Edits to a minibinder against a bacterial arsenate reductase

Target, a bacterial glutaredoxin arsenate reductase: METRNEGIVMTEKVYNVLFLCTGNSARSVMAEALVSTMGKGRFRGFSASSHPGGCVNPFAIEQIEATGYPLDKLRSKSWDEFGTADAPHMDFVITVCDNAAGEVCPYWPGHPLSAHWGFEDPAAATGTDEEKRAVFHKVFRQIMTRMNVFVSLPLHMLEKNAIQQEIKAIGKSAV

Starting binder: MPINKEEFKLMVELAEEFRERLEEILESLKENGVDSEERRIILKIRMKPYRRINEKLEEEAEQ

Folding the sequences together gives this model.
């Protein structure tokens, strides 16, 4: 959280990152956990949707366990919670739904740093529990791949337009 | 089937090391008077191989 240096040091900001998806039970929740743990204290992840579907998917929880993210923080949430005067300010808003599969991502109006990182919906997987687990594992790793690039960006040294270009480029990379 | 904790920790450490190297490069460029647009271009050049490697590793893990 803090960097203590008696010389002049850029005080490291903790970036608030909101991940939006259609139902907020799988992809966005996994992204919340990943940014919060992979960022080594530099990021605080949040997740929500315009139409929350209920509880967090148990297969998503299974993937998140390896990160050490507190499981009691996991909750399916409406994006309305982030539009109130008491809500934390979001530095980034990233949508994670799959436009190529016909999903309509929620829109977060007016945000200056936003991107779309589409992933298939693992909750739509059918078959045995093991087959569903395999899809969740695949999607979790795909999110982790993009997140790895994101948390590697030296954000405090970049201007907003450079940051915007880099986060959009992440969403265009293959997964 | 889930990623194990040791594999996750390794990935986090590698990302952190890459970020620290990028910061050193950008600090040096700024100290030598390289403007912000040129620093952005240099960042993109350094990020490209990193993104490509991660994409390839993920493709292989899915097979």

The binder's helices lie across a mostly helical site. Helix 1 runs from the target's L34, M38 and M144, past K40 and R42, to a ridge at P154, H156 and M157. Helix 2 faces the target's T145, N148, V149 and E166. All structures and binding outcomes here are computed by prediction, not measured.

The first mutant combines K5E, E13Q and E62R. Binder K5 touches target A66, E13 pairs with target K40, and binder E62 rests against target K138. Next to the running best, still the starting design, it is predicted to bind far worse. No reliable pose emerges. Losing a salt bridge and putting arginine near a lysine could both hurt.

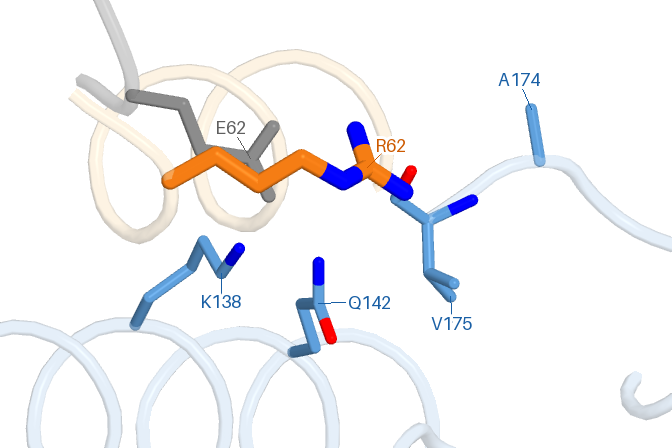
E62R laid onto the earlier pose near target K138 and Q142, with the old side chain gray, the new one orange and target residues blue. Each close-up shows one of several predicted models, with close polar atoms joined by dashes; some don't hold up in repeat predictions, and the text doesn't count them.

R19E replaces an arginine that touches target S152 and sits close to the like-charged R42. The edit impairs predicted binding. The glutamate reaches target S152 and P154 but not R42, and binder E16 loses its salt bridge to R42. Reversing an apparent repulsion is evidently not enough.

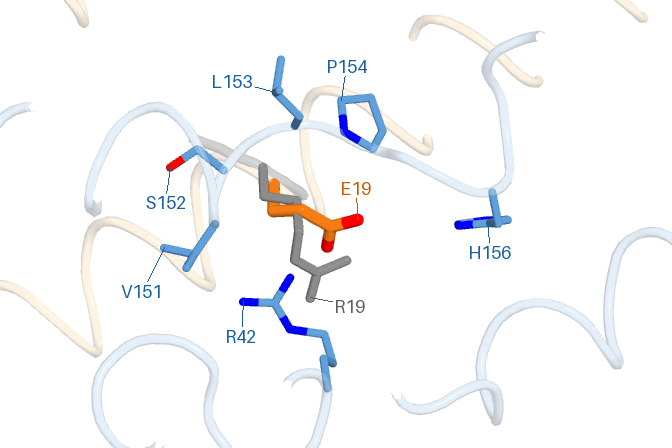
R19E beside target R42, S152 and P154.

K5V and R19D change the residues at target A66 and at R42 and S152, respectively. After these edits, the binder is expected to show a large loss in affinity. It finds no dependable placement. An acid may again suit position 19 poorly, though K5V could share the blame.

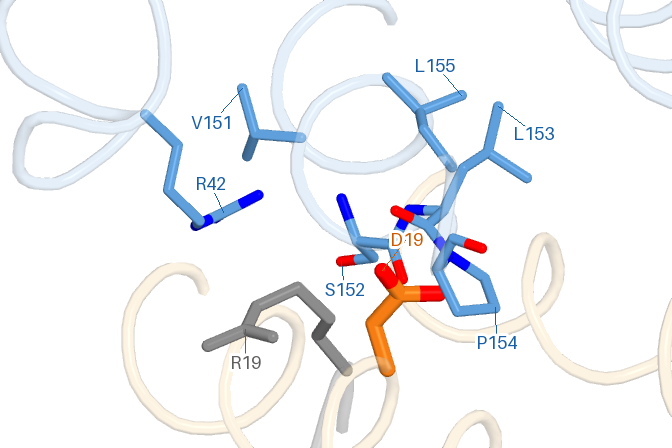
R19D laid onto the earlier pose near target R42, S152 and P154.

I3F, K5W and E13D alter residues touching target M144, A66 and K40, respectively. In terms of predicted binding, they make the binder inferior to the running best. F3 spreads across target H137, F140, R141 and M144, W5 adds T67, and D13 keeps the salt bridge. Binder M1 loses some contact with target H137, but the contacts do not clearly explain the decline.

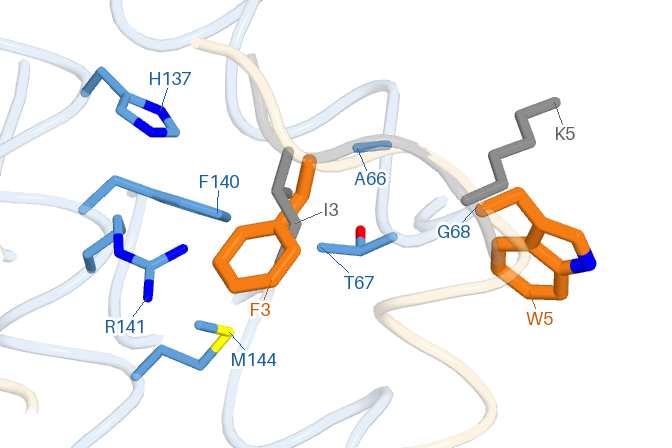
I3F and K5W among target A66, T67, H137, F140 and M144.

P2T and S36E change residues that only graze the target, P2 at E62, Q63 and H137, and S36 at E159. With both included, the binder is expected to track the running best closely. T2 settles against target E62 and Q63, while E36 meets the like-charged E159. The effects may be small or may cancel.

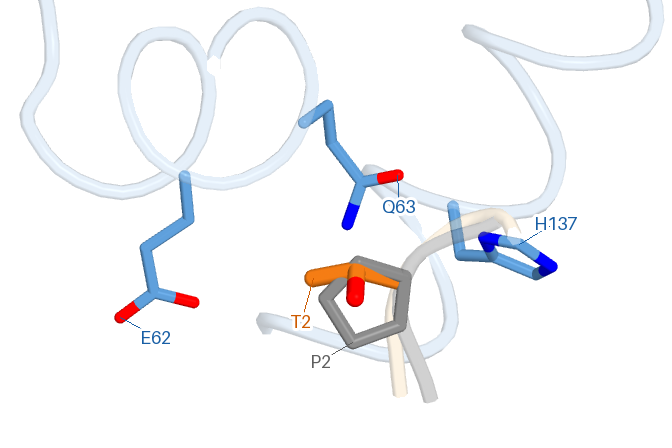
P2T near target E62, Q63 and H137.

E59D shortens a side chain that just brushes target A174. Set against the running best, the mutant is predicted to bind about the same. The aspartate has no lasting contact, suggesting that this position contributes little.

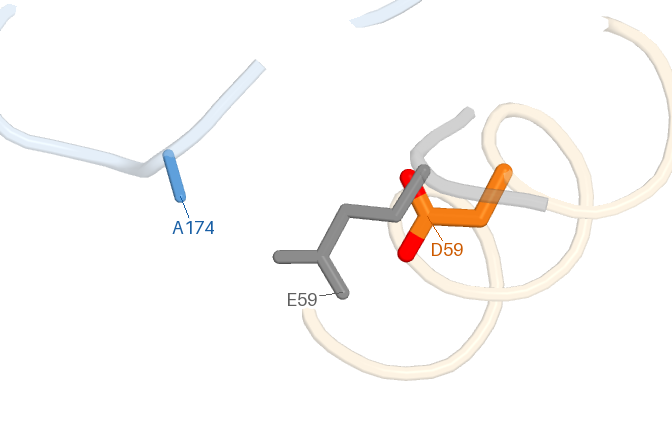
E59D near target A174.

E7K and A15Y replace a salt-bridge partner of target R141 and an alanine lightly touching target N148, V151 and S152. Next to the running best, this mutant binds worse in the prediction. K7 leaves the target and Y15 presses on N148, while binder Y50 loses its hydrogen bond to N148 and R51 its bridge to target E166. Charge reversal, crowding or both could be responsible.

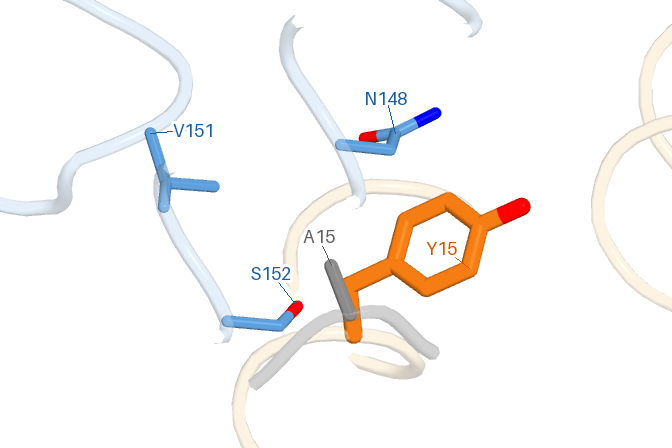
A15Y facing target N148, V151 and S152.

P2Y and M47F put rings in place of the proline skimming target E62, Q63 and H137 and the methionine against target L153. The pair weakens modelled binding. Y2 remains peripheral, F47 shifts to target V149 and S152, and binder Y50 loses V149. The rigid phenyl ring may compete with Y50 for room.

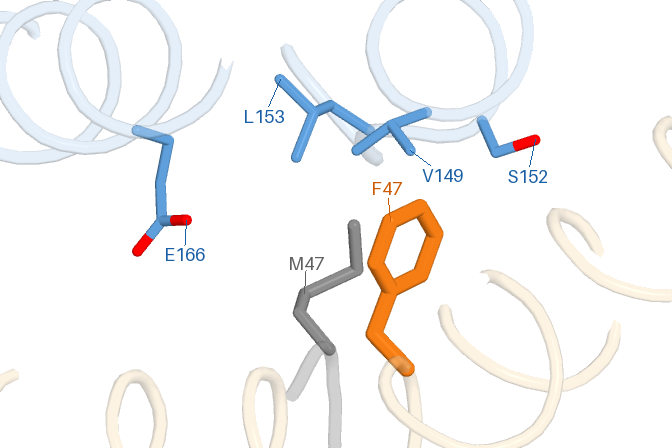
M47F among target V149, S152, L153 and E166.

E23I replaces a glutamate lying against target P154, H156 and M157. After this edit, the binder is predicted to gain affinity over the running best. Isoleucine touches the same residues, so the likely benefit is a hydrocarbon side chain on a largely nonpolar ridge, where covering a charge is costly. E23I is carried forward.

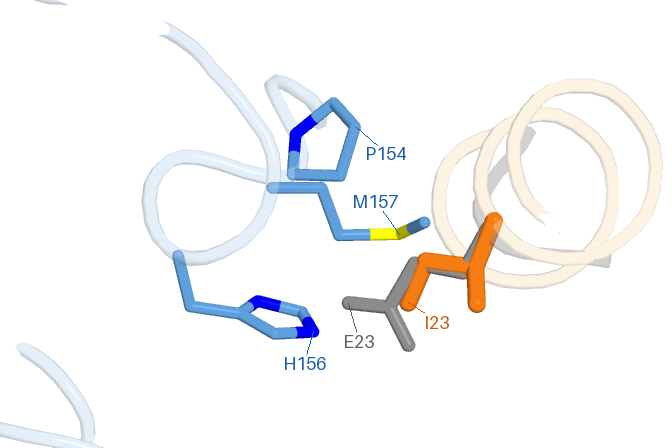
E23I against target P154, H156 and M157.

F8L changes the ring seated among target L34, T37, M38, T67 and M144. For binding the target, it presumably makes the binder far inferior to the running best. Leucine no longer reaches L34 or T37, and probably leaves this hydrophobic pocket underfilled.

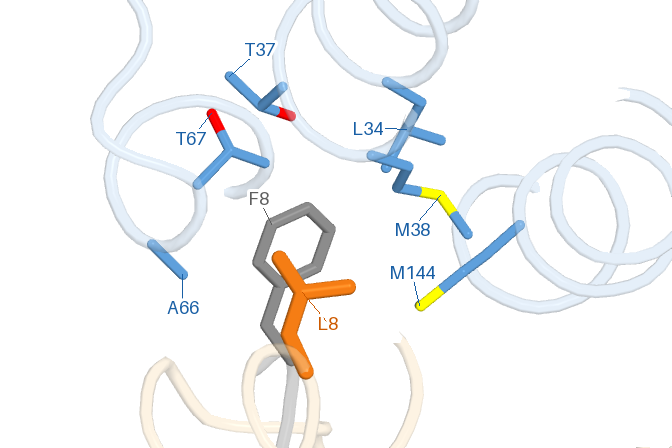
F8L among target L34, T37, M38, T67 and M144.

E16Y replaces a glutamate that touches target K40 and pairs with R42. With it included, the binder should stay level with the running best in predicted affinity. Tyrosine keeps the K40 contact without the salt bridge, so either that bridge matters little or the ring compensates.

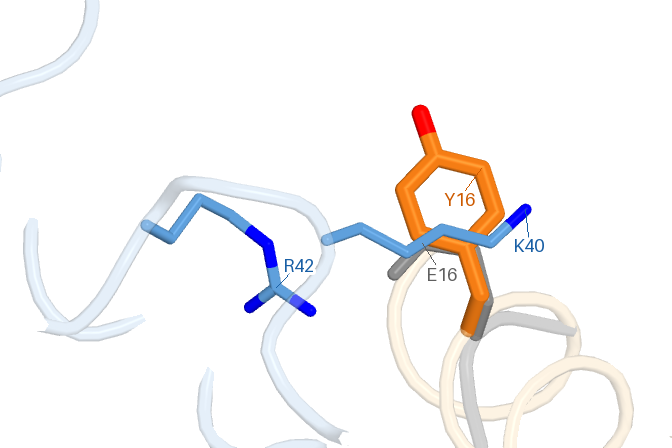
E16Y beside target K40 and R42.

N54V and E62A change an asparagine in glancing contact with target T145, N148 and V149, and the glutamate against target K138. Compared with the running best, the mutant is predicted to bind far tighter. V54 fits against T145 and N148, while A62 makes no steady contact. Replacing a poorly engaged amide with a compact nonpolar group is a plausible cause, but neither edit is tested alone. Both are kept.

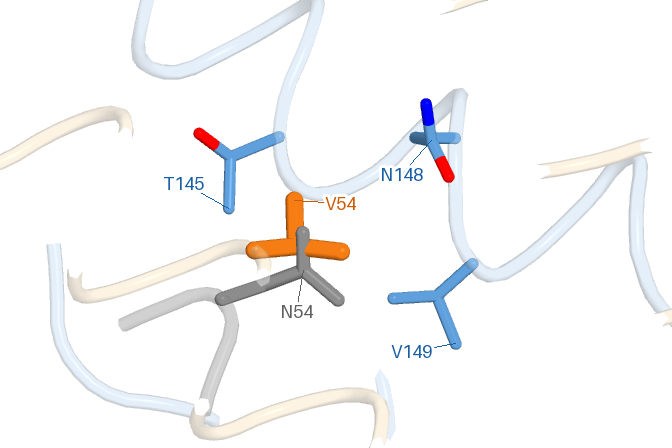
N54V facing target T145, N148 and V149.

Y50T replaces a tyrosine that hydrogen-bonds to target N148 and leans on V149. Next to the running best, the mutant is predicted to bind much worse. Threonine seems too short to reach either, and binder M11 also loses its backbone hydrogen bond to N148. The tyrosine likely supports the surrounding interface as well as making its own contacts.

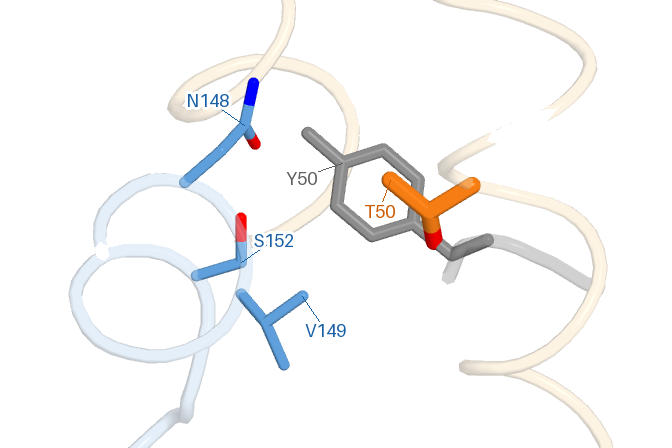
Y50T facing target N148, V149 and S152.

E27M, K30R and R51A come together. E27 touches target M157, K30 has no steady partner, and R51 touches target V149 and pairs with E166. The combination improves predicted binding. M27 lies against M157, R30 hydrogen-bonds to that residue's backbone, and A51 only skims V149. A better match to the ridge may outweigh the lost salt bridge, though the credit cannot be divided. All three are carried forward.

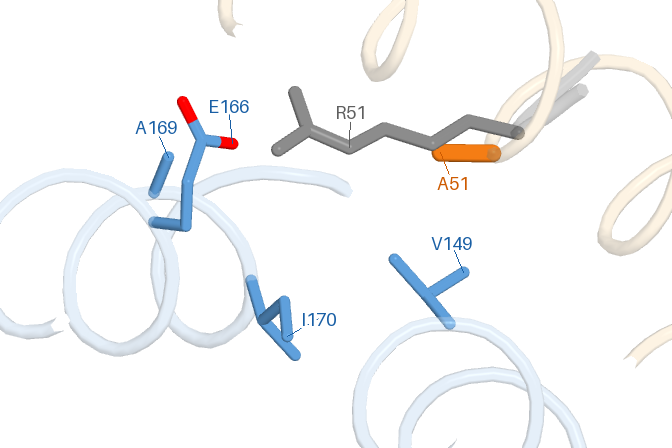
R51A near target V149, E166 and I170.

A15K lengthens the alanine now resting against target N148. After this edit, the binder is expected to suffer a large loss in affinity. No convincing complex forms. Together with the earlier mutant containing A15Y, this suggests little room for a big side chain here.

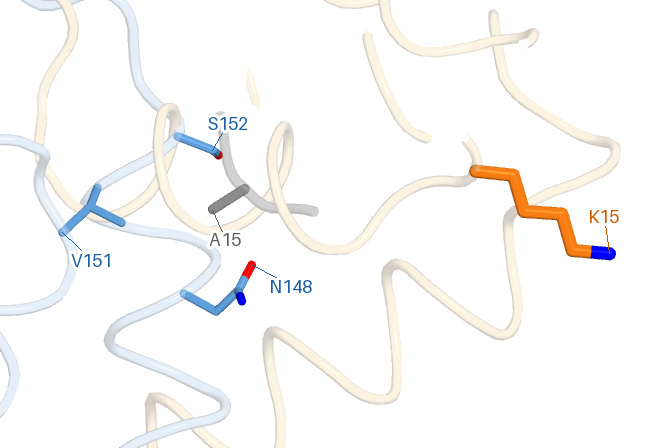
A15K laid onto the earlier pose near target N148, V151 and S152.

M47R, K56A and E58I are made together. M47 touches target L153 and E166, K56 has no regular contact, and E58 pairs with target R141 and touches T145. In predicted binding, the mutant is far inferior to the running best. R47 bridges to E166 and touches V149 but leaves L153, I58 touches R141 without a charge pair, and A56 stays clear. Losing either the nonpolar L153 contact or the R141 bridge could contribute.

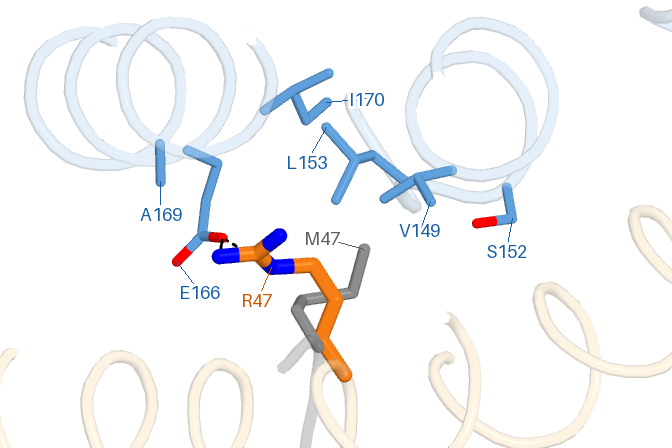
M47R among target V149, L153 and E166.

N4K, I23L and E55S alter residues that graze target A66, cover the P154–M157 ridge and touch A174, respectively. With these included, the binder is expected to match the running best. K4 stays marginal, L23 keeps P154 and H156 but not M157, and S55 hydrogen-bonds to the backbone of A174. Position 23 seems to tolerate another aliphatic shape.

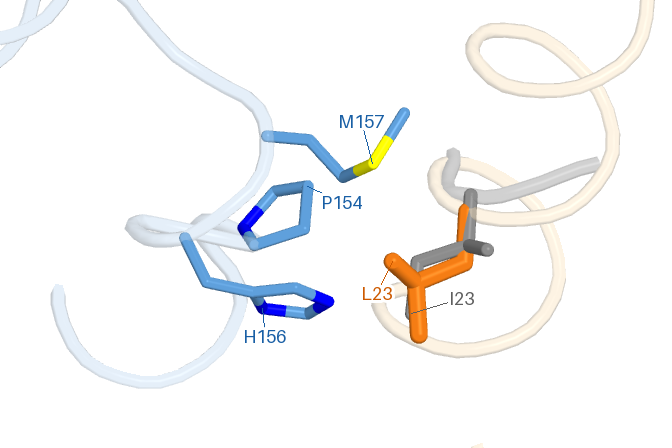
I23L against target P154, H156 and M157.

R40N shortens a binder arginine that lies along target N161, A162 and Q165 and hydrogen-bonds to Q165. The mutant and the running best are predicted to bind about equally. Asparagine retains only A162, so the other contacts appear dispensable.

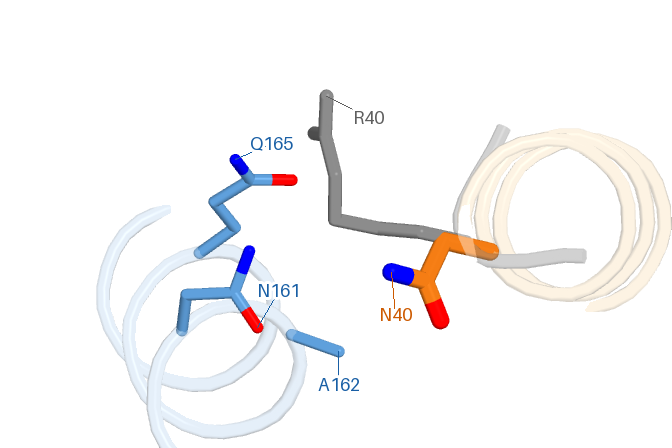
R40N near target N161, A162 and Q165.

The best design overall carries E23I, E27M, K30R, R51A, N54V and E62A. It has a confidently modelled interface and is predicted to bind far better than the start.

Final binder: MPINKEEFKLMVELAEEFRERLIEILMSLRENGVDSEERRIILKIRMKPYARIVEKLEEEAAQ

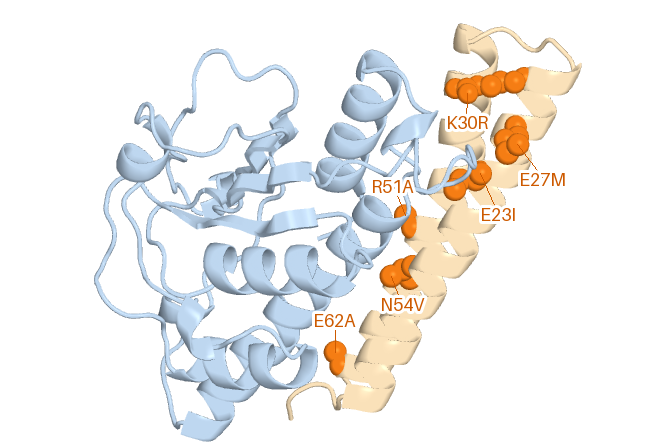
The final complex, with the target pale blue, the binder pale orange and the side chains that differ from the start as orange spheres.

The predictions favor a binder anchored by F8 in the target's L34, M38 and M144 pocket and by Y50 at target N148 and V149, with an aliphatic residue at 23 on the P154–M157 ridge. They favor keeping alanine at 15 and arginine rather than an acid at 19. On the weaker evidence of combined edits, they also favor valine at 54 with alanine at 62, methionine at 27 with arginine at 30 and alanine at 51, methionine at 47, and acids at 7 and 58 facing target R141.

Binder positions 16, 40 and 59 look tolerant of the changes tried. The predictions argue against shrinking the aromatic anchors, crowding position 15, or assuming that an added contact or salt bridge will improve binding.